# Refining a Helical Minibinder against an LPS-Assembly Lipoprotein

The target was the LPS-assembly lipoprotein from Hyphomicrobiales, possibly a single domain of it.

Target sequence: MSRGVAVLAALTFAGGLAGCFQPLYSEAAHPGLVEDLRAIEVEPIKDRIGHYLGDNLITALNGTGQTPTPKYKLTVTVTTASATPTVSSLTNVATSATMSAQARFTLNKADGGAQVLTGVADANASYDRSQQRYNDLRAARDAEIRLARSLSDEIALRLSAQLAGKTS

Starting binder sequence, the first baseline: SDETRYNAYQAMDYFMAIIRRRAREEGDPEEVRRLYRKALKYLEEIGDEEVIKAFKEQFEEIMAQL

This is the structural model for those sequences.
């Protein structure tokens, strides 16, 4: 006679404290601006850095909410480049690298595509090169994450400046 | 005007939230200053001198804590 083993997934979701970050954008202080920023739909952005950037932008503009009825669409194109500003004369191997990114973005109205704003954001991040491939790839990935944060902050500044003038 | 002042305050509060977050997370002081300089230019385009002054003072307080 086989015996059933009771499987108990007693994983209590730890009541995440206010481990949520401080509200970046208080709705009580800026009801019109917050509503407008939430109404921006961020279009998917290509590549890994674009994925990081898109996630950062959604968080910055909408917090954790959904965009149920978008009034604007944000389109972003990101290009990246690497440069090796230092090379060890003993090994002829680069000891550091700088990754640069430029994001061209356009905000259009969702209902007719009228352009509201176009702009460019720039960012740089440096990282240490490693002869060990895993460490080299991880350092480059960490640089991409830093670039995406910097780009999202600049884009959020520009969008908020544009839309703040609208809610008189 | 009242409308200009209102718009400038909305923008300033939003800019300060972004700058404060950046300073707390892993703020390289130069990256925080770079964001500040961009934000200041946007406030200057709006053009309310009292809000601009308040923004500068709040930023100085942030940098004093770094």
């Amino acid at each position: 006679m086989s015996r059933g083993v009771a499987v108990l997934a007693a994983l209590t979701f730890a009541g995440g404290l206010a481990g949520c970050f401080q509200p970046l954008y208080s709705e009580a202080a800026h009801p019109g601006l917050v509503e407008d920023l939430r109404a921006i739909e961020v279009e998917p952005i290509k590549d890994r850095i674009g994925h990081y950037l898109g996630d950062n932008l959604i968080t910055a503009l909408n917090g954790t909410g959904q965009t149920p009825t978008p009034k604007y669409k944000l389109t972003v194109t990101v290009t990246t480049a690497s440069a090796t500003p230092t090379v060890s004369s003993l090994t002829n191997v680069a000891t550091s690298a700088t990754m640069s990114a430029q994001a061209r973005f356009t905000l259009n109205k969702a209902d007719g595509g009228a352009q509201v704003l176009t702009g460019v954001a720039d960012a740089n991040a440096s990282y240490d090169r490693s002869q060990q491939r895993y460490n080299d790839l991880r350092a480059a990935r960490d640089a991409e994450i830093r670039l995406a944060r910097s780009l999202s902050d600049e884009i959020a500044l520009r969008l908020s400046a544009q839309l703040a003038g609208k809610t008189s | 005007s009242d409308e200009t002042r209102y718009n400038a305050y909305q923008a300033m509060d939003y800019f300060m939230a972004i700058i404060r977050r950046r300073a707390r997370e892993e703020g390289d002081p130069e990256e925080v200053r770079r964001l500040y300089r961009k934000a200041l230019k946007y406030l200057e385009e709006i053009g309310d001198e009292e809000v601009i002054k308040a923004f500068k003072e709040q930023f100085e307080e942030i940098m004093a804590q770094l």

The structures and every change in binding described here were computed, not measured in an experiment.

## Helix 2 and the middle of helix 1

The first design carried the edit R34W. In the baseline, the binder's R34, on helix 2, formed a salt bridge with the target's E154. For the binder in complex with the target, R34W was predicted to be an affinity-reducing change, and the baseline was kept. The new W34 still lay against E154, but tryptophan carries no charge. The likely reason for the loss is that an aromatic surface did not make up for the missing salt bridge.

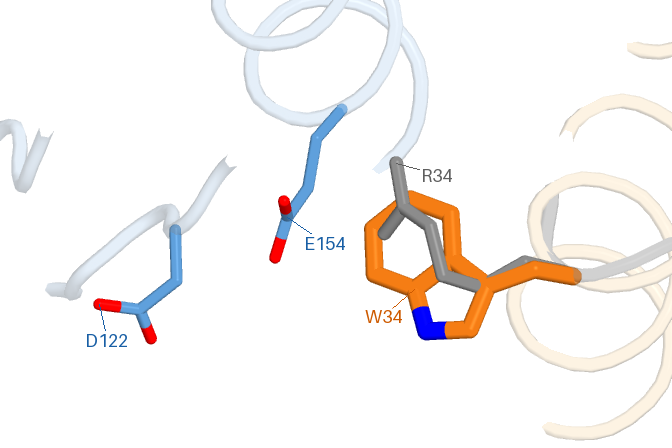
Close-up of R34W, with the old binder (gray side chain) laid onto the new pose (orange side chain) and the target's D122 and E154 in blue. Only one of the repeated predictions is pictured each time, with dashes for its possible hydrogen bonds; a bond that most other predictions lack is treated as absent in the text.

The next design carried D13E. The binder's D13, on helix 1, sat at the edge of the interface, with only marginal contact to the target's H30. The binding call for D13E was unchanged relative to the baseline, as far as the model could tell, and the edit was not carried forward. E13 kept the same slight contact with H30. Both side chains are acidic, which probably explains why so little changed.

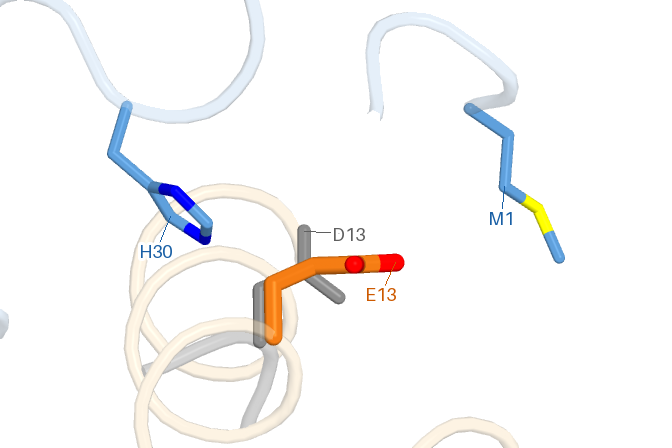
Close-up of D13E, with the target's M1 and H30 drawn.

Two edits were then made together, R21E and L35R. The binder's R21, on helix 1, formed a salt bridge with the target's D153 while sitting near the like-charged R149. L35, on helix 2, lay against D153 and L157. With both edits in place, predicted binding went down by a large margin, so the baseline stood. The model did not settle on a reliable pose, so no new contacts can be described. R21E reverses a charge that had been paired with D153, and L35R puts a charge where a nonpolar side chain had met L157. Either could plausibly have been costly, but the pair does not show which one was.

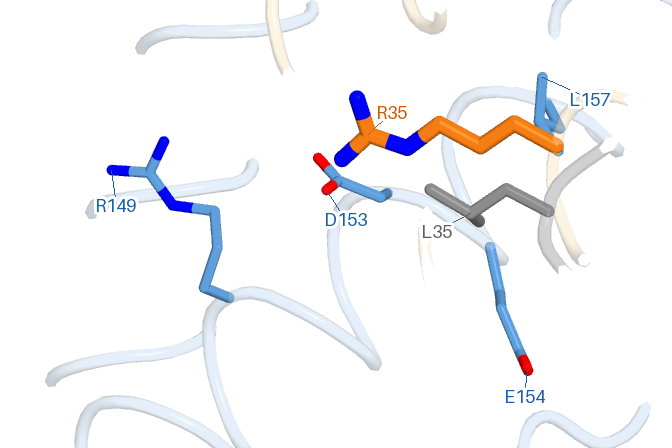
Close-up of L35R, laid onto the earlier design's pose, with the target's R149, D153, E154 and L157 drawn.

## The start of helix 1

N7R was tried next. The binder's N7, near the start of helix 1, rested against the target's A164. It seemed, from the prediction, that the N7R variant bound the target more strongly than the baseline, and R7 was carried forward. R7 still rested against A164, but the binder's pose shifted. Further along helix 1, R22 came up against the target's R149 despite their like charges, and E26 formed a salt bridge with R149. That new pairing of opposite charges may account for part of the gain, since the contact at position 7 itself hardly changed.

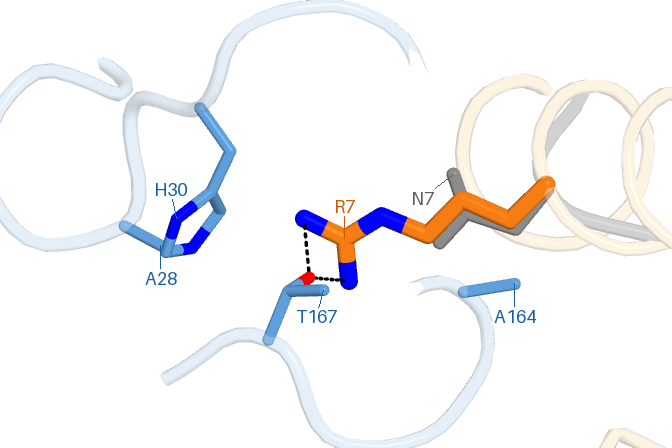
Close-up of N7R, with the old binder laid onto the new pose and the target's A28, H30, A164 and T167 drawn.

On this new baseline, the binder was changed by Y6E. Y6, next to R7, had no lasting contact with the target. What followed for predicted binding was no net effect, and Y6 was retained. E6 made no lasting contact either. The pose moved nonetheless: R7 gained a hydrogen bond to the backbone of the target's L163, while E26 lost its salt bridge with R149 and E31 its hydrogen bond to S150. These gains and losses may roughly have cancelled out.

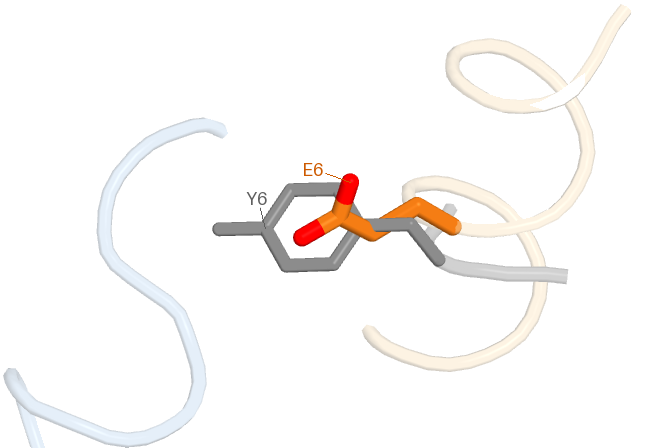
Close-up of Y6E, where no target residue lies close enough to be drawn.

## The shared face of helices 1 and 2

The following design combined Q10M and R22E, both on helix 1. The binder's Q10 lay against the target's L33, while R22 formed a salt bridge with D153 and also rested against R149. Should the binder carry both edits, its affinity for the target was expected to fall sharply, and neither was adopted. No dependable pose emerged, so the new contacts are unknown. R22E would place a negative charge near the negative D153, a plausible source of loss, but the effect of Q10M cannot be separated from it.

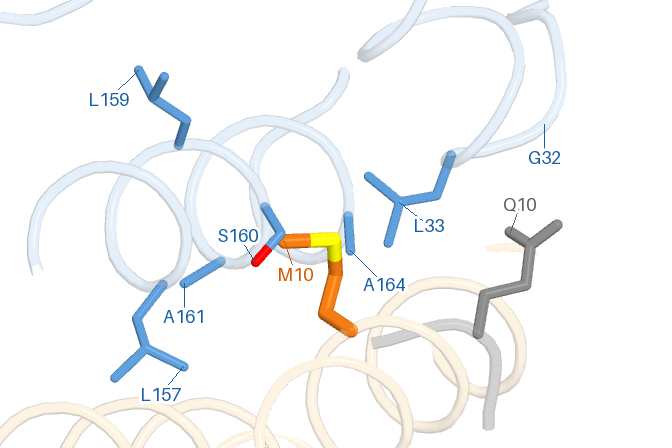
Close-up of Q10M, laid onto the earlier design's pose, with the target's G32, L33, L157, L159, S160, A161 and A164 drawn.

L35H was tested alone. In the current baseline, the binder's L35 lay against the target's D153. For the binder in complex with the target, L35H was predicted to be a strongly affinity-reducing change, and L35 stayed. H35 actually touched more of the target, reaching S150, D153 and L157, and R7 gained a salt bridge with D36. Elsewhere, I18 moved off A156 and R22 off R149. The contact list alone does not explain so large a drop, though histidine is more polar than leucine and may suit this position less well.

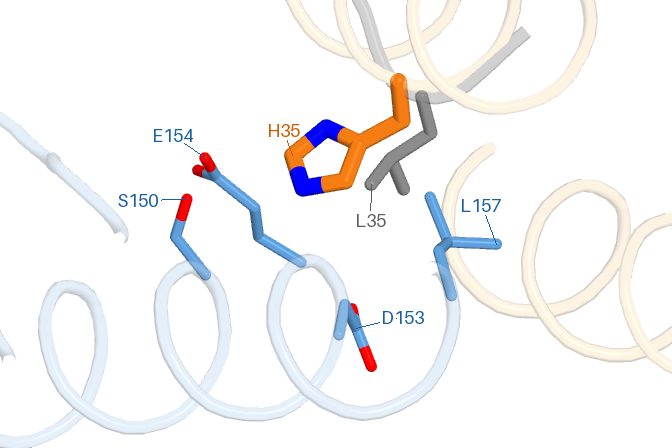
Close-up of L35H, with the target's S150, D153, E154 and L157 drawn.

R7K and A39M were introduced together. The binder's R7 rested against the target's A164, and A39, on helix 2, against L157. The binding call for the pair was much weakened relative to the baseline, again by prediction, and both original residues were kept. The model gave no trustworthy pose. Lysine preserves the positive charge at position 7, whereas methionine is much bulkier than alanine, so crowding near L157 is one possible cause. The pair leaves this unproven.

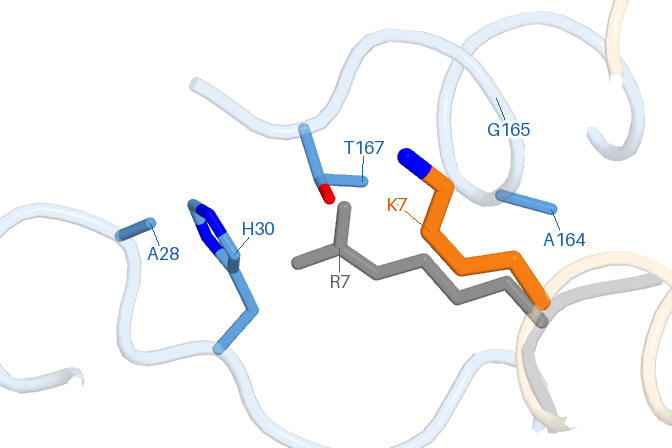
Close-up of R7K, laid onto the earlier design's pose, with the target's A28, H30, A164, G165 and T167 drawn.

Q10V and Y14I, both on helix 1, came next as a pair. The binder's Q10 lay against the target's L33. Y14 touched L37 and S160, and its side chain made a hydrogen bond to the backbone of A60. With the two edits, predicted binding went down steeply, and the baseline was unchanged. V10 touched H30 as well as L33, while I14 met L33 and S160 but no longer L37. Isoleucine has no side-chain group that can form the hydrogen bond to A60, which probably contributed, although the share due to Q10V is unknown.

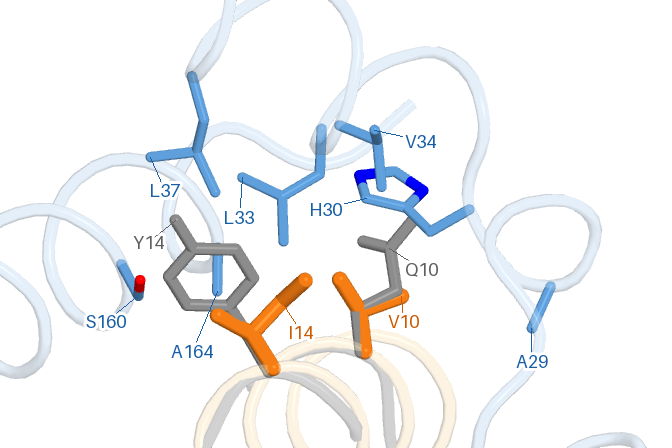
Close-up of Y14I and Q10V, with the old binder laid onto the new pose and the target's A29, H30, L33, V34, L37, S160 and A164 drawn.

## Around the target's S150 and E154

The next design paired R7Y with R34Y. The binder's R7 rested against the target's A164. R34 now made a hydrogen bond to the backbone of S150 as well as its salt bridge with E154. It seemed, on the model's evidence, that this variant bound the target less strongly than the baseline, so both arginines remained. Y7 found new contacts, touching P31 and T167 and hydrogen bonding to the backbone of P31. Y34 kept only a hydrogen bond to E154. The salt bridges from R34 to E154 and from E26 to R149 were both gone, a likely cost, though the two edits cannot be judged separately.

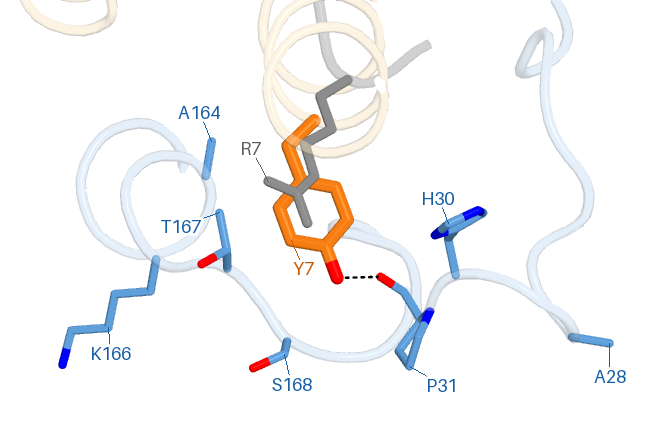
Close-up of R7Y, with the target's A28, H30, P31, A164, K166, T167 and S168 drawn.

The binder was then changed by R34T alone, removing the side chain that paired with the target's E154 and hydrogen bonded to the backbone of S150. What followed for binding was a predicted impairment, and R34 was retained. T34 made no lasting contact with the target. R22 gained a hydrogen bond to S150 but drew away from R149. Threonine is short and uncharged, so it probably could not replace the salt bridge.

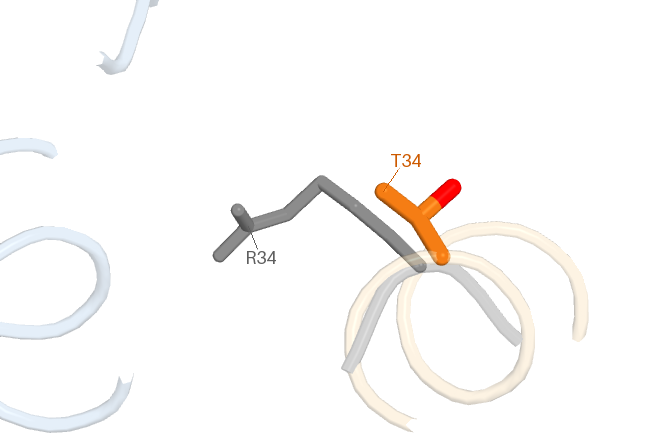
Close-up of R34T, with the old binder laid onto the new pose and no target residue close enough to be drawn.

A further design joined E26D, on helix 1, with E60R, on helix 3. The binder's E26 formed a salt bridge with the target's R149, while E60 had no lasting contact with the target. Should the binder carry both edits, its affinity for the target was predicted to rise, and both were carried forward. D26 kept the salt bridge with R149, as its negative charge would allow, and R60 remained out of contact. The listed contacts therefore do not explain the gain, and it cannot be assigned to either edit.

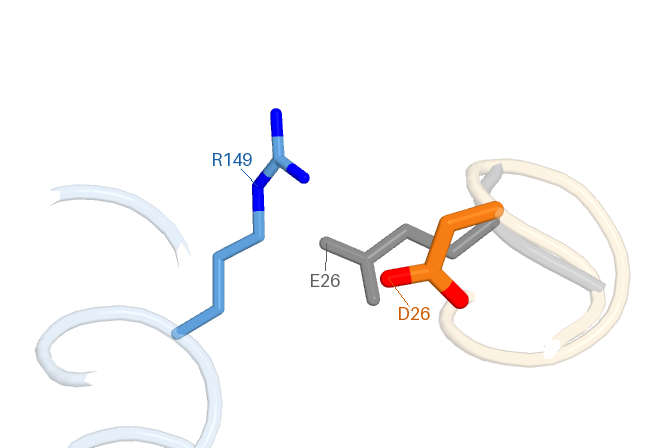
Close-up of E26D, with the old binder laid onto the new pose and the target's R149 drawn.

R34K was then tried on the updated baseline, in which the binder's R34 still bridged to the target's E154 and hydrogen bonded to the backbone of S150. For the binder in complex with the target, R34K was predicted to be an affinity-reducing change, and arginine stayed. K34 made no lasting contact. R22 gained a hydrogen bond to S150, while E31 lost its own. Lysine is also positively charged, so charge alone appears not to have been enough to hold the contacts made by arginine.

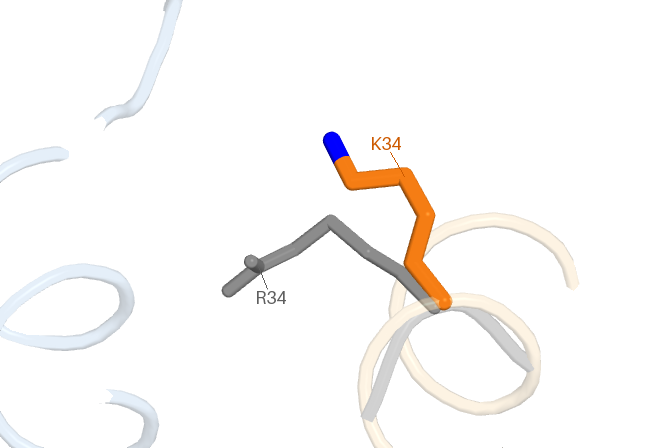
Close-up of R34K, with the old binder laid onto the new pose and no target residue close enough to be drawn.

R5V and E31L were made together. The binder's R5, on helix 1, had no lasting contact with the target. E31, on helix 2, hydrogen bonded to S150 while sitting near the like-charged D153. The binding call was weakened relative to the baseline, in the model's estimate, and neither edit was kept. Neither V5 nor L31 touched the target steadily, and R34 lost its hydrogen bond to the backbone of S150. Leucine cannot form the hydrogen bond that E31 made, a probable part of the loss, but R5V may also have mattered.

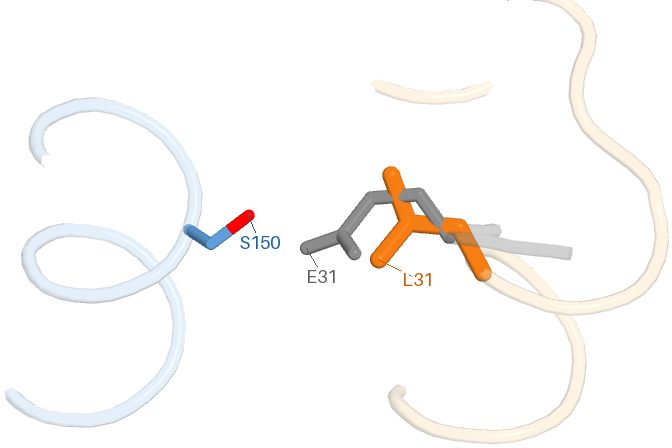
Close-up of E31L, with the target's S150 drawn.

## The central stretch of helix 1

Y9F removed only a hydroxyl group from the binder's Y9, which had no lasting contact with the target. Predicted binding went down, and Y9 was kept. F9 made no lasting contact either, so the interface offers no explanation for the loss.

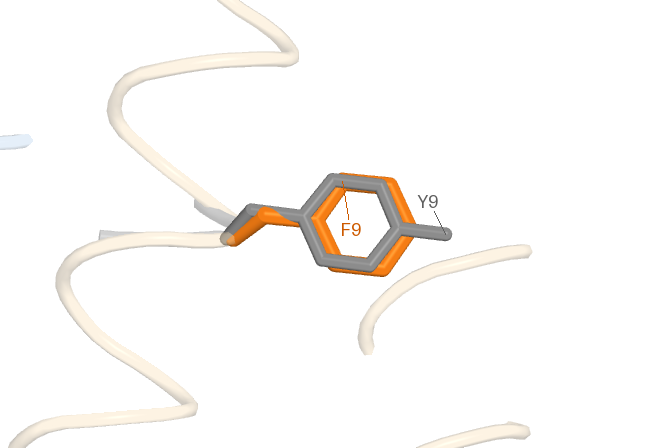
Close-up of Y9F, with the old binder laid onto the new pose and no target residue close enough to be drawn.

F15W enlarged an aromatic side chain that lay against the target's L157 and A161. It seemed from the computed ranking that the F15W variant bound the target far less strongly than the baseline, and F15 stayed. W15 kept both contacts and added a hydrogen bond to S160. The pose shifted, however, with I18 leaving A156 and L35 leaving L157. The larger ring system may have disturbed the neighboring contacts.

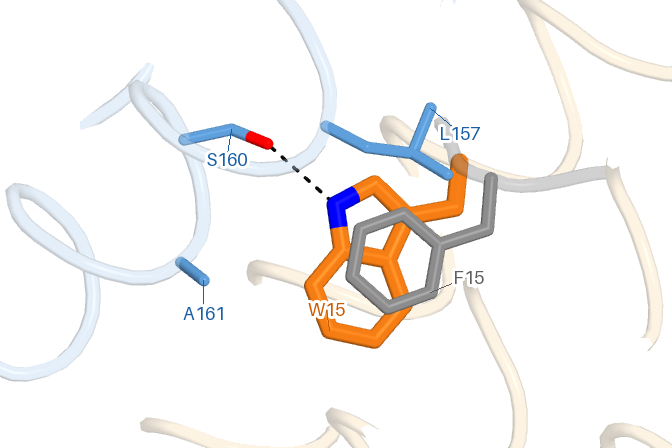
Close-up of F15W, with the target's L157, S160 and A161 drawn.

The binder was next changed by A11L. A11, on helix 1, made only slight contact with the target's L33 and A164. What followed for binding was a predicted enhancement, and L11 was carried forward. L11 lay against L33, S160, A161 and A164, and Y14 gained contact with A156. R7 moved off A164 and G165, and F15 off A161. The larger nonpolar side chain probably helped by covering more of this largely nonpolar patch.

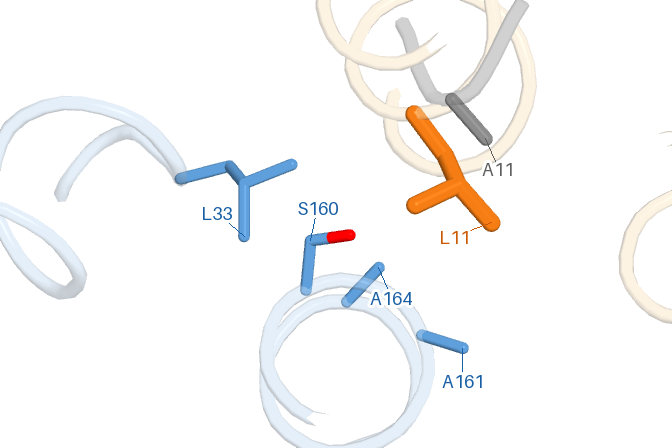
Close-up of A11L, with the target's L33, S160, A161 and A164 drawn.

## What this target wants from a binder

The best design overall carried N7R, A11L, E26D and E60R, and was predicted to bind far more strongly than the starting design.

Final binder sequence: SDETRYRAYQLMDYFMAIIRRRAREDGDPEEVRRLYRKALKYLEEIGDEEVIKAFKEQFREIMAQL

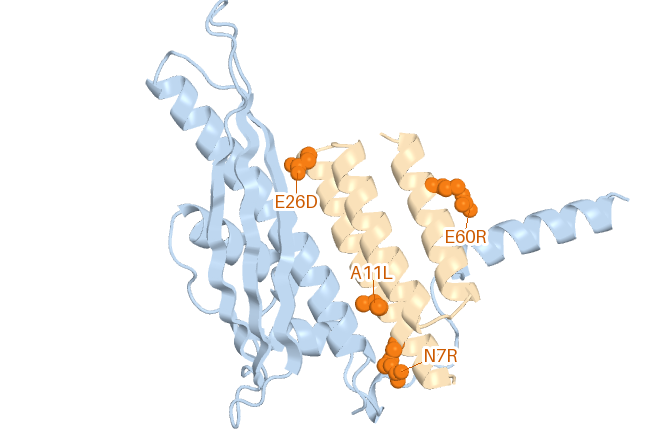
The whole final complex, with the target in pale blue, the binder in pale orange and the side chains that differ from the start shown as orange spheres.

The predictions favor a nonpolar core flanked by well-placed charges. On helix 1, position 11 favored leucine over alanine, against the target's L33, S160, A161 and A164. Position 15 favored phenylalanine, and tryptophan was much worse even though it kept the old contacts. On helix 2, position 35 favored leucine: histidine alone was costly, and arginine was part of a pair that failed badly. Y14 appears worth keeping for its contacts and its hydrogen bond to the backbone of A60, though its replacement was tested only alongside Q10V.

Position 34 gave the most consistent lesson. Tryptophan, threonine and lysine each lowered predicted binding on their own, as did tyrosine when paired with R7Y, and all four lost the salt bridge with E154. Arginine is the side chain to keep there. At position 7, arginine improved on asparagine, while lysine and tyrosine appeared only in weaker pairs. R21 and R22 both faced D153, and the pairs that reversed either charge fared badly, so a positive charge is the safer choice at each. An acidic residue at position 26 can pair with R149, but the benefit of aspartate over glutamate remains tied to E60R.

Contacts were not the whole story. Y9 touched nothing steadily, yet losing its hydroxyl was unfavorable, while D13E and Y6E made no clear difference on earlier baselines. The predictions therefore advise against swapping out R34, putting polar or charged groups at position 35, enlarging F15, or judging an edit by its new contacts alone.